Interviewer: How does a binder cover exposed leucine and valine side chains while also satisfying the charges, hydroxyls and backbone groups around them? That is the problem at this site on TusB, a sulfurtransferase complex subunit from Colwelliaceae.

The target is: MTTLHLIKQSQFNTNVFSLCGALLSKDDAIVLLDDGVYNTKHPEFAALVSALGENVKDNVFVIEHHFVARGLTNLQAQISSIPMTKLVDLSLAHDKTVTW

The starting minibinder, 93 residues long, is: SSLREEAEREAERLIDAALDAVDEILRESGVDTEALRKILEKQLRNGAQAAGFLPRTREGVRQAGRDFFGVFFDGPEAREMLRRFEEALRRAQ

Modelled complex:
Amino acid sequence: MTTLHLIKQSQFNTNVFSLCGALLSKDDAIVLLDDGVYNTKHPEFAALVSALGENVKDNVFVIEHHFVARGLTNLQAQISSIPMTKLVDLSLAHDKTVTW
Amino acid sequence: SSLREEAEREAERLIDAALDAVDEILRESGVDTEALRKILEKQLRNGAQAAGFLPRTREGVRQAGRDFFGVFFDGPEAREMLRRFEEALRRAQ
Repeated sequence: MTTLHLIKQSQFNTNVFSLCGALLSKDDAIVLLDDGVYNTKHPEFAALVSALGENVKDNVFVIEHHFVARGLTNLQAQISSIPMTKLVDLSLAHDKTVTW
Repeated sequence: SSLREEAEREAERLIDAALDAVDEILRESGVDTEALRKILEKQLRNGAQAAGFLPRTREGVRQAGRDFFGVFFDGPEAREMLRRFEEALRRAQ
């Protein structure tokens, strides 16, 4: 069973990214959206991503228009920026979704 | 033929009402409804929330709708869609 994790909140206000990272299963993926895109600017973000499981650390995504709309730039090379159509595809490709 | 069977029938009615509402809302927006409907249906039937809400209850269905419209739509459009979705659930049972 695979899970797509939708993170809508940031480590600046919560610990949801850390909690999500601790609860991952093999072949899960993470999408940062809404205020969750601010995680990419958190001082601990690189360490948090590096601590994820091997298959998951390369499957961390950001919704492009949420990132741009918040004035953010310079997304880390290891993080994929995706359109909403890709989010639909990811949602269909995983057995379930969890919103944080 | 028991209380469990009755609860399952009610859960199926709630899920059907939620999916019918989504079909109507998405059709009016001009969006391809098939993929989005499938996503919501998975959420309603497989129903894991980080907070541990039980799926297949009125509150679980409401929360799934809130997450769905909040993820795939923005601003006033998302709020109006969610308002319509919640009203449809209220009228169902």

Designer: Its second and third helices lie against a target helix bearing Leu87, Val88 and Leu92, and against strands carrying Leu6, Thr97 and Thr99. Every structure and outcome here is computed, and none comes from measurement.

Interviewer: The first candidate is N46A/V71F. What does it replace?

Designer: Binder Asn46 hydrogen-bonds to the backbone of target Asp95, and binder Val71 rests against target Leu6 and Leu33. The pair is disfavored by the calculation. No reliable bound arrangement emerges, so a lost hydrogen bond and crowding by the ring are only possibilities.

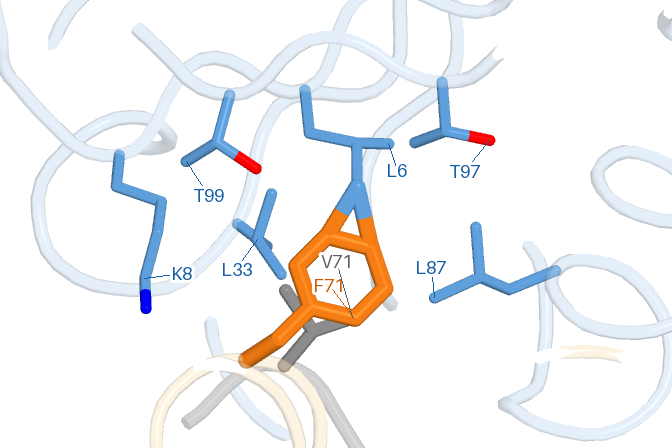
V71F near target Leu6, Leu33 and Leu87, with the old side chain gray, the new one orange and target residues blue. Only one of the repeated predictions is pictured each time, with dashes for its possible hydrogen bonds; a bond that most other predictions lack is treated as absent in the text.

Interviewer: What about A50H/V71Y?

Designer: Binder Ala50 touches target Trp100, while Val71 has those same leucine neighbors. The calculation disfavors this too, leaving the binder's placement uncertain. Both replacements are larger and more polar, and either may fit poorly.

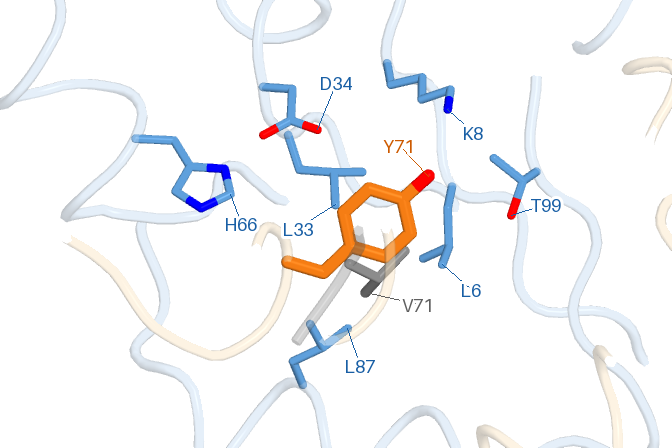
V71Y among target Leu6, Lys8, Leu33 and Asp34.

Interviewer: And going smaller, with A35G/V71A?

Designer: Binder Ala35 only grazes target Val88 and Leu92, and Val71 meets the two leucines. This is also disfavored, with no dependable complex, so the starting design stays. Glycine may loosen the helix, or alanine may leave a gap.

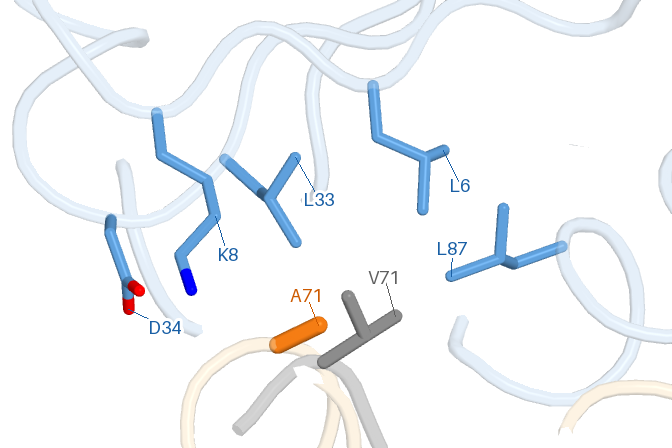
V71A beside target Leu6, Leu33 and Leu87.

Interviewer: How does A35K/K42R fare?

Designer: Both sit on the binder's second helix, where Ala35 makes its light contacts and Lys42 hydrogen-bonds to the backbone of target Leu92 and His94. The candidate is favored by the calculation and becomes the best design so far. Lys35 lies across target Val88 and Leu92 and forms a salt bridge with Asp89. Arg42 leans on Leu92 and bonds to the backbone of Ser91 and His94, although binder Asp67 loses contact with target Thr99. Long side chains with charged tips plausibly suit a greasy patch with a polar rim, but neither mutation can be credited alone.

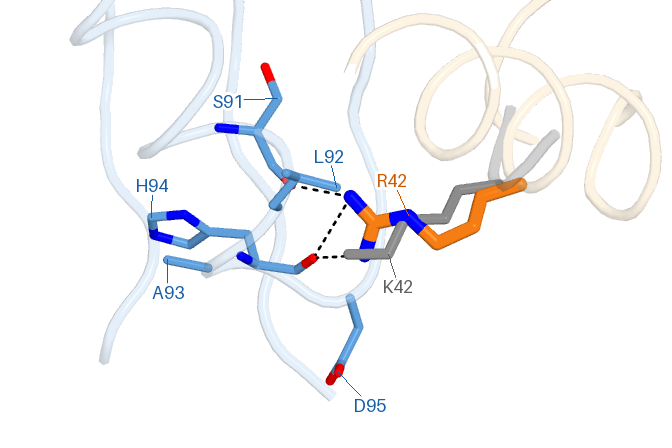
K42R alongside target Ser91, Leu92 and His94.

Interviewer: From that design, what does K35A/I39A do?

Designer: It removes Lys35, with its packing and salt bridge, and binder Ile39, which sits against target Val88, Ser91 and Leu92. The calculation strongly disfavors it. The binder finds no convincing position, perhaps because two alanines cover too little of the target helix.

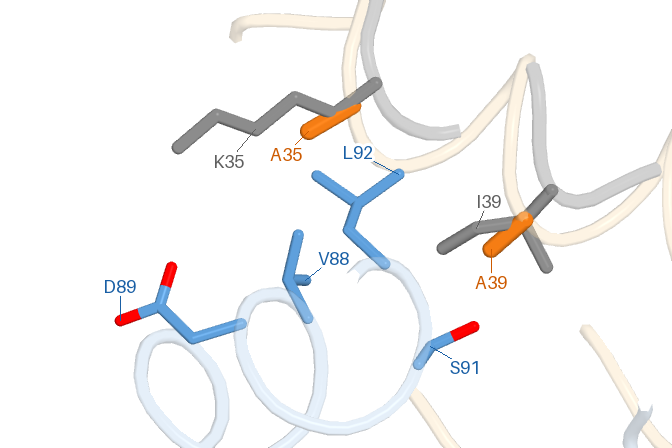
K35A/I39A facing target Val88, Asp89, Ser91 and Leu92.

Interviewer: And R42E/F72M?

Designer: Binder Arg42 holds the target backbone at Ser91 and His94, while Phe72, on the third helix, contacts target Leu87 and Val88. This is heavily disfavored, and no trustworthy complex appears. Glutamate cannot donate hydrogen bonds to backbone carbonyls, and methionine lacks a flat ring; either could matter.

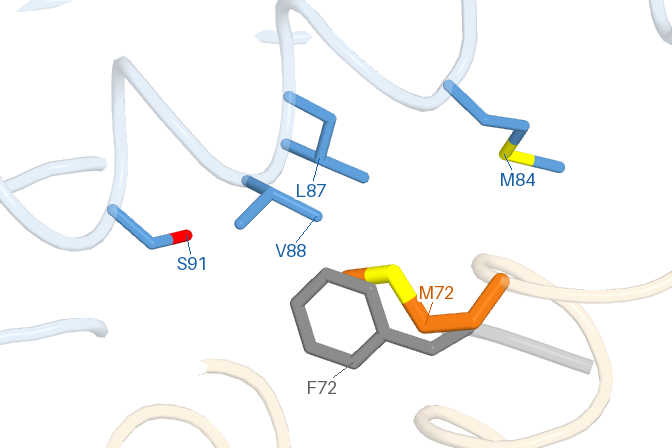
F72M near target Met84, Leu87, Val88 and Ser91.

Interviewer: What happens with D32P/F72Y?

Designer: Binder Asp32 is in a loop with no lasting target contact, and Phe72 lies on Leu87 and Val88. The calculation favors the pair, and both are carried forward. Tyr72 keeps that packing and adds a hydrogen bond to target Ser91, while Arg42 loses its bond to that residue's backbone. The hydroxyl seems suited to the patch's polar edge, though proline might also help by stiffening the loop.

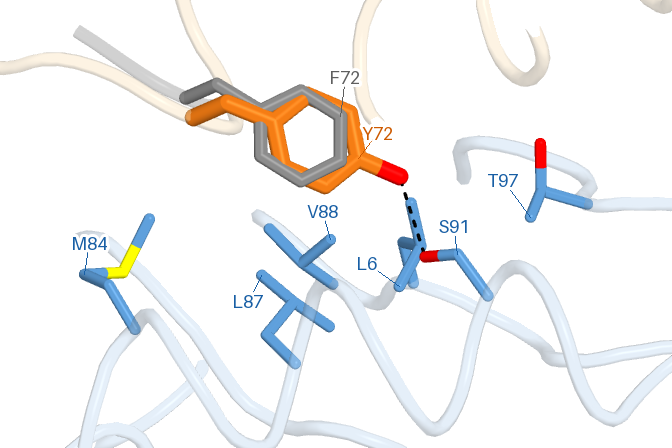
F72Y with target Leu87, Val88, Ser91 and Thr97.

Interviewer: Suppose the candidate is K35Q/I39K.

Designer: Binder Lys35 and Ile39 both cover target Val88 and Leu92, with Lys35 also pairing with Asp89. The result is strongly disfavored, its docking unresolved. Glutamine cannot make the salt bridge, and lysine at 39 would probably press a charge against nonpolar surface.

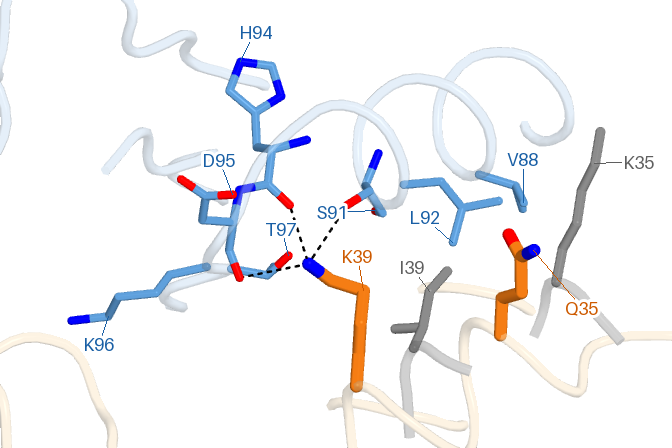
K35Q/I39K near target Val88, Ser91, Leu92 and Asp95.

Interviewer: How about Q43M/F73H?

Designer: Binder Gln43 hydrogen-bonds to target Thr97, while Phe73, in a binder loop, has no consistent partner on the target. This one is disfavored by the calculation. Met43 merely brushes Thr97, and His73 gains no steady contact. The missing hydrogen bond is a plausible cost, though the histidine may contribute.

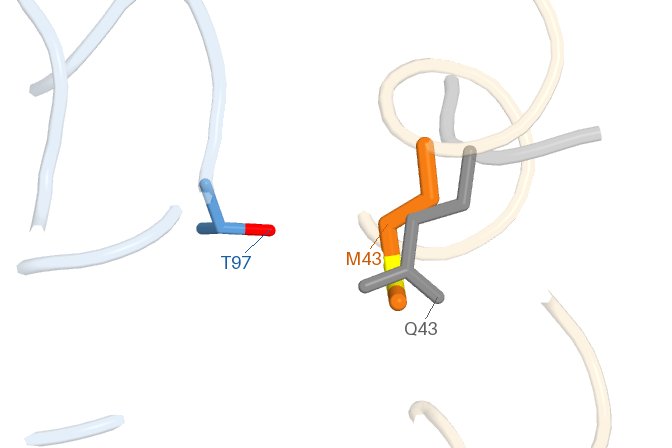
Q43M next to target Thr97.

Interviewer: Where does Q49Y/Y72M land?

Designer: Binder Gln49 skims target Lys96 and Val98, and Tyr72 engages Leu87, Val88 and Ser91. The calculation disfavors it by a wide margin and gives no clear binding geometry. Both candidates with methionine at 72 fare badly, which hints that the ring matters, but each carries another mutation.

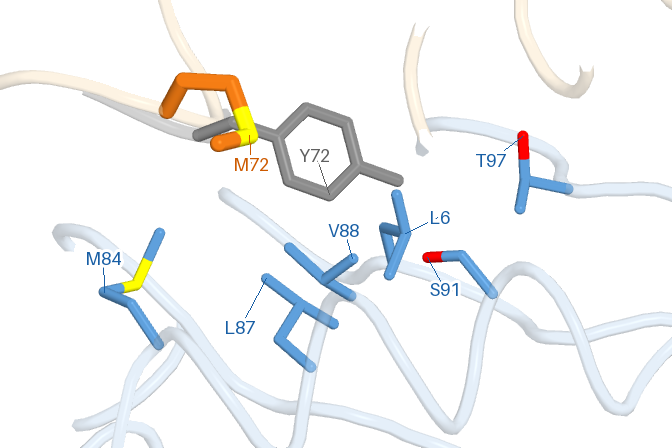
Y72M laid onto the earlier design's pose, near target Leu87, Val88 and Ser91.

Interviewer: What of two tyrosines, K35Y/D74Y?

Designer: They replace binder Lys35, the partner of target Val88, Asp89 and Leu92, and loop residue Asp74, which at this stage hydrogen-bonds to target His66. The candidate is sharply disfavored. With no credible complex to inspect, I can only suspect lost polar pairings or excess bulk.

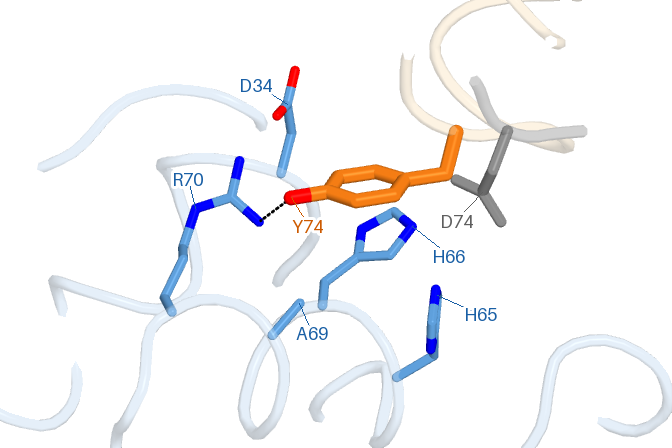
D74Y near target Asp34, His65 and His66.

Interviewer: And Q49N/F73R?

Designer: Binder Gln49 has only its faint contact with Lys96 and Val98, and Phe73 has no steady one. The pair is strongly disfavored by the calculation, with no settled placement. The interface contacts don't explain this; Phe73 might support the binder's own fold.

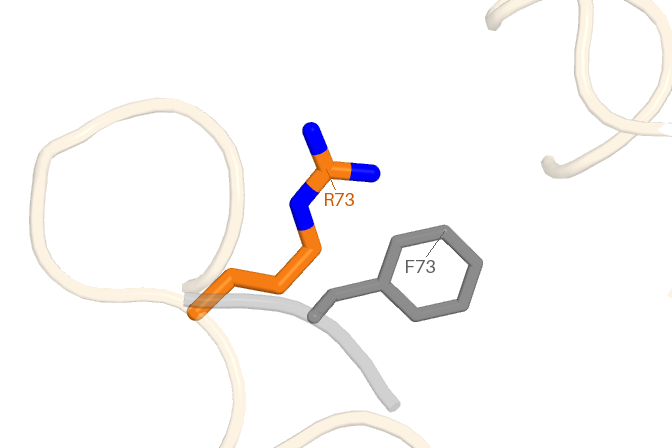
F73R laid onto the earlier design's pose, with no target residue close enough to draw.

Interviewer: What does Q43K/N46Q bring?

Designer: Binder Gln43 bonds to target Thr97, and Asn46 by now has no persistent target contact. This candidate is favored, making it the best design so far. Lys43 keeps the Thr97 bond, and Gln46 lightly touches target Asp95 and Lys96. Elsewhere, binder Arg42 gains a hydrogen bond to the Asp95 backbone and Asp67 gains one to target Thr99, while binder Lys38 leaves Leu92. The benefit may come from this rearranged polar network, with each mutation's share unknown.

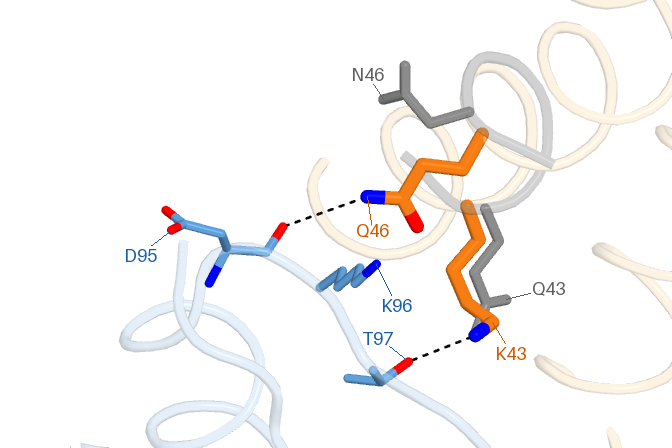
Q43K/N46Q beside target Asp95, Lys96 and Thr97.

Interviewer: Building on that, how is I39V/V71R judged?

Designer: Binder Ile39 covers target Val88, Ser91 and Leu92, and Val71 rests on target Leu6. The calculation heavily disfavors the change and cannot place the binder reliably. Valine may thin the packing, while arginine would bring bulk and charge to a nonpolar spot.

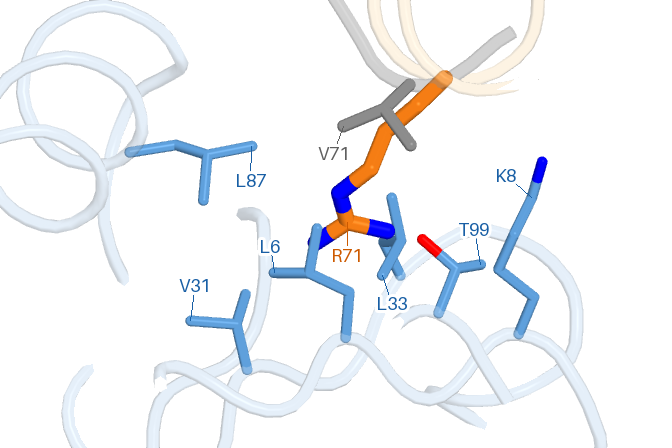
V71R laid onto the earlier design's pose, among target Leu6, Lys8, Leu33 and Leu87.

Interviewer: And K43Q/G70Q?

Designer: Binder Lys43 bonds to Thr97, and Gly70 sits just within reach of target Lys8 and Asp34. This is disfavored. Gln43 retains the Thr97 bond and Gln70 still only skims its neighbors, but the bond from binder Asp67 to Thr99 disappears. That indirect loss may explain the result.

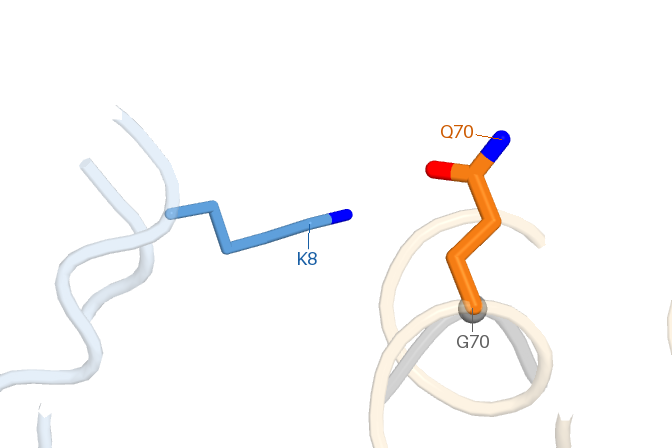
G70Q near target Lys8.

Interviewer: What comes of K35L/D67F?

Designer: Binder Lys35 spans Val88 and Leu92 and pairs with Asp89, while Asp67 bonds to Thr99. It is strongly disfavored by the calculation. The binder adopts a different pose, with Leu35 grazing target Ala69 and Gly71, and Phe67 against target Phe12 and Tyr38. The charged residues may help specify where the binder sits, as greasy ones can settle on many surfaces.

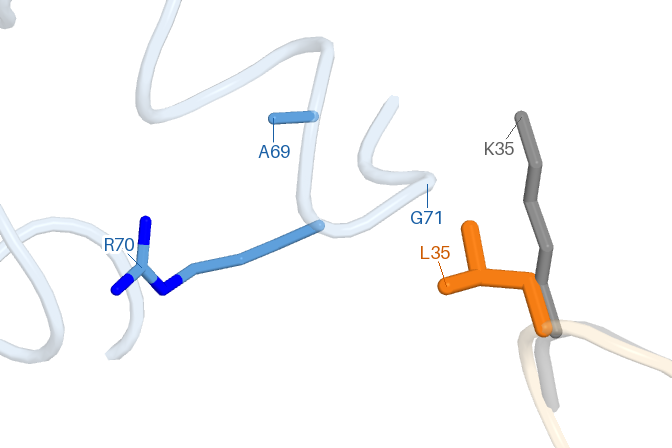
K35L with the old binder laid onto the new pose, near target Ala69, Arg70 and Gly71.

Interviewer: How about I39V/Y72I?

Designer: Binder Ile39 contacts target Val88, Ser91 and Leu92, and Tyr72 meets Leu87 and Val88 while bonding to Ser91. The calculation disfavors this greatly, yielding no well-defined complex. Both replacements are hydrophobic, so size, shape or the hydroxyl probably matters too.

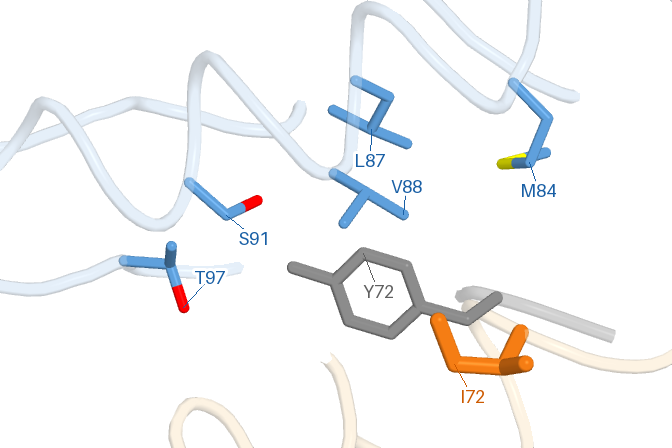
Y72I laid onto the earlier design's pose, beside target Leu87, Val88 and Ser91.

Interviewer: Which design comes out best overall?

Designer: The one carrying D32P/A35K/K42R/Q43K/N46Q/F72Y. It is strongly favored over the start, and its interface is predicted with confidence.

Its sequence is: SSLREEAEREAERLIDAALDAVDEILRESGVPTEKLRKILERKLRQGAQAAGFLPRTREGVRQAGRDFFGVYFDGPEAREMLRRFEEALRRAQ

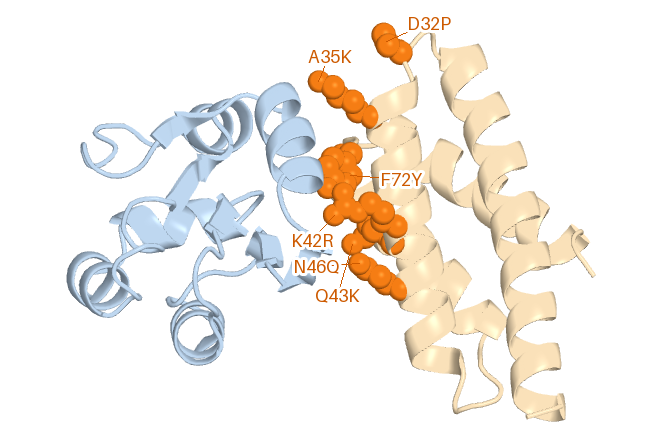
The whole final complex, with the target pale blue, the binder pale orange and side chains that differ from the start as orange spheres.

Interviewer: So what does this target want from a binder?

Designer: The predictions favor close nonpolar packing edged with specific polar contacts. At the center, binder Ile39 covers target Val88 and Leu92, Val71 meets Leu6, and Tyr72 lays a ring on Leu87 and Val88 while bonding to Ser91. At the rim, they favor long, positive side chains: Lys35 for target Asp89, Arg42 for the backbone of His94 and Asp95, and Lys43 for Thr97. Binder Asp67 and Asp74 add hydrogen bonds to target Thr99 and His65, though Asp74 remains near the like charge of target Asp34.

The calculation disfavors candidates that shrink or charge binder position 39, resize Val71, remove the ring at 72, reverse the charge at 42, give up Lys35 or replace Phe73. Because the mutations all come in pairs, these are inferences about what to avoid, and no single position's effect is established.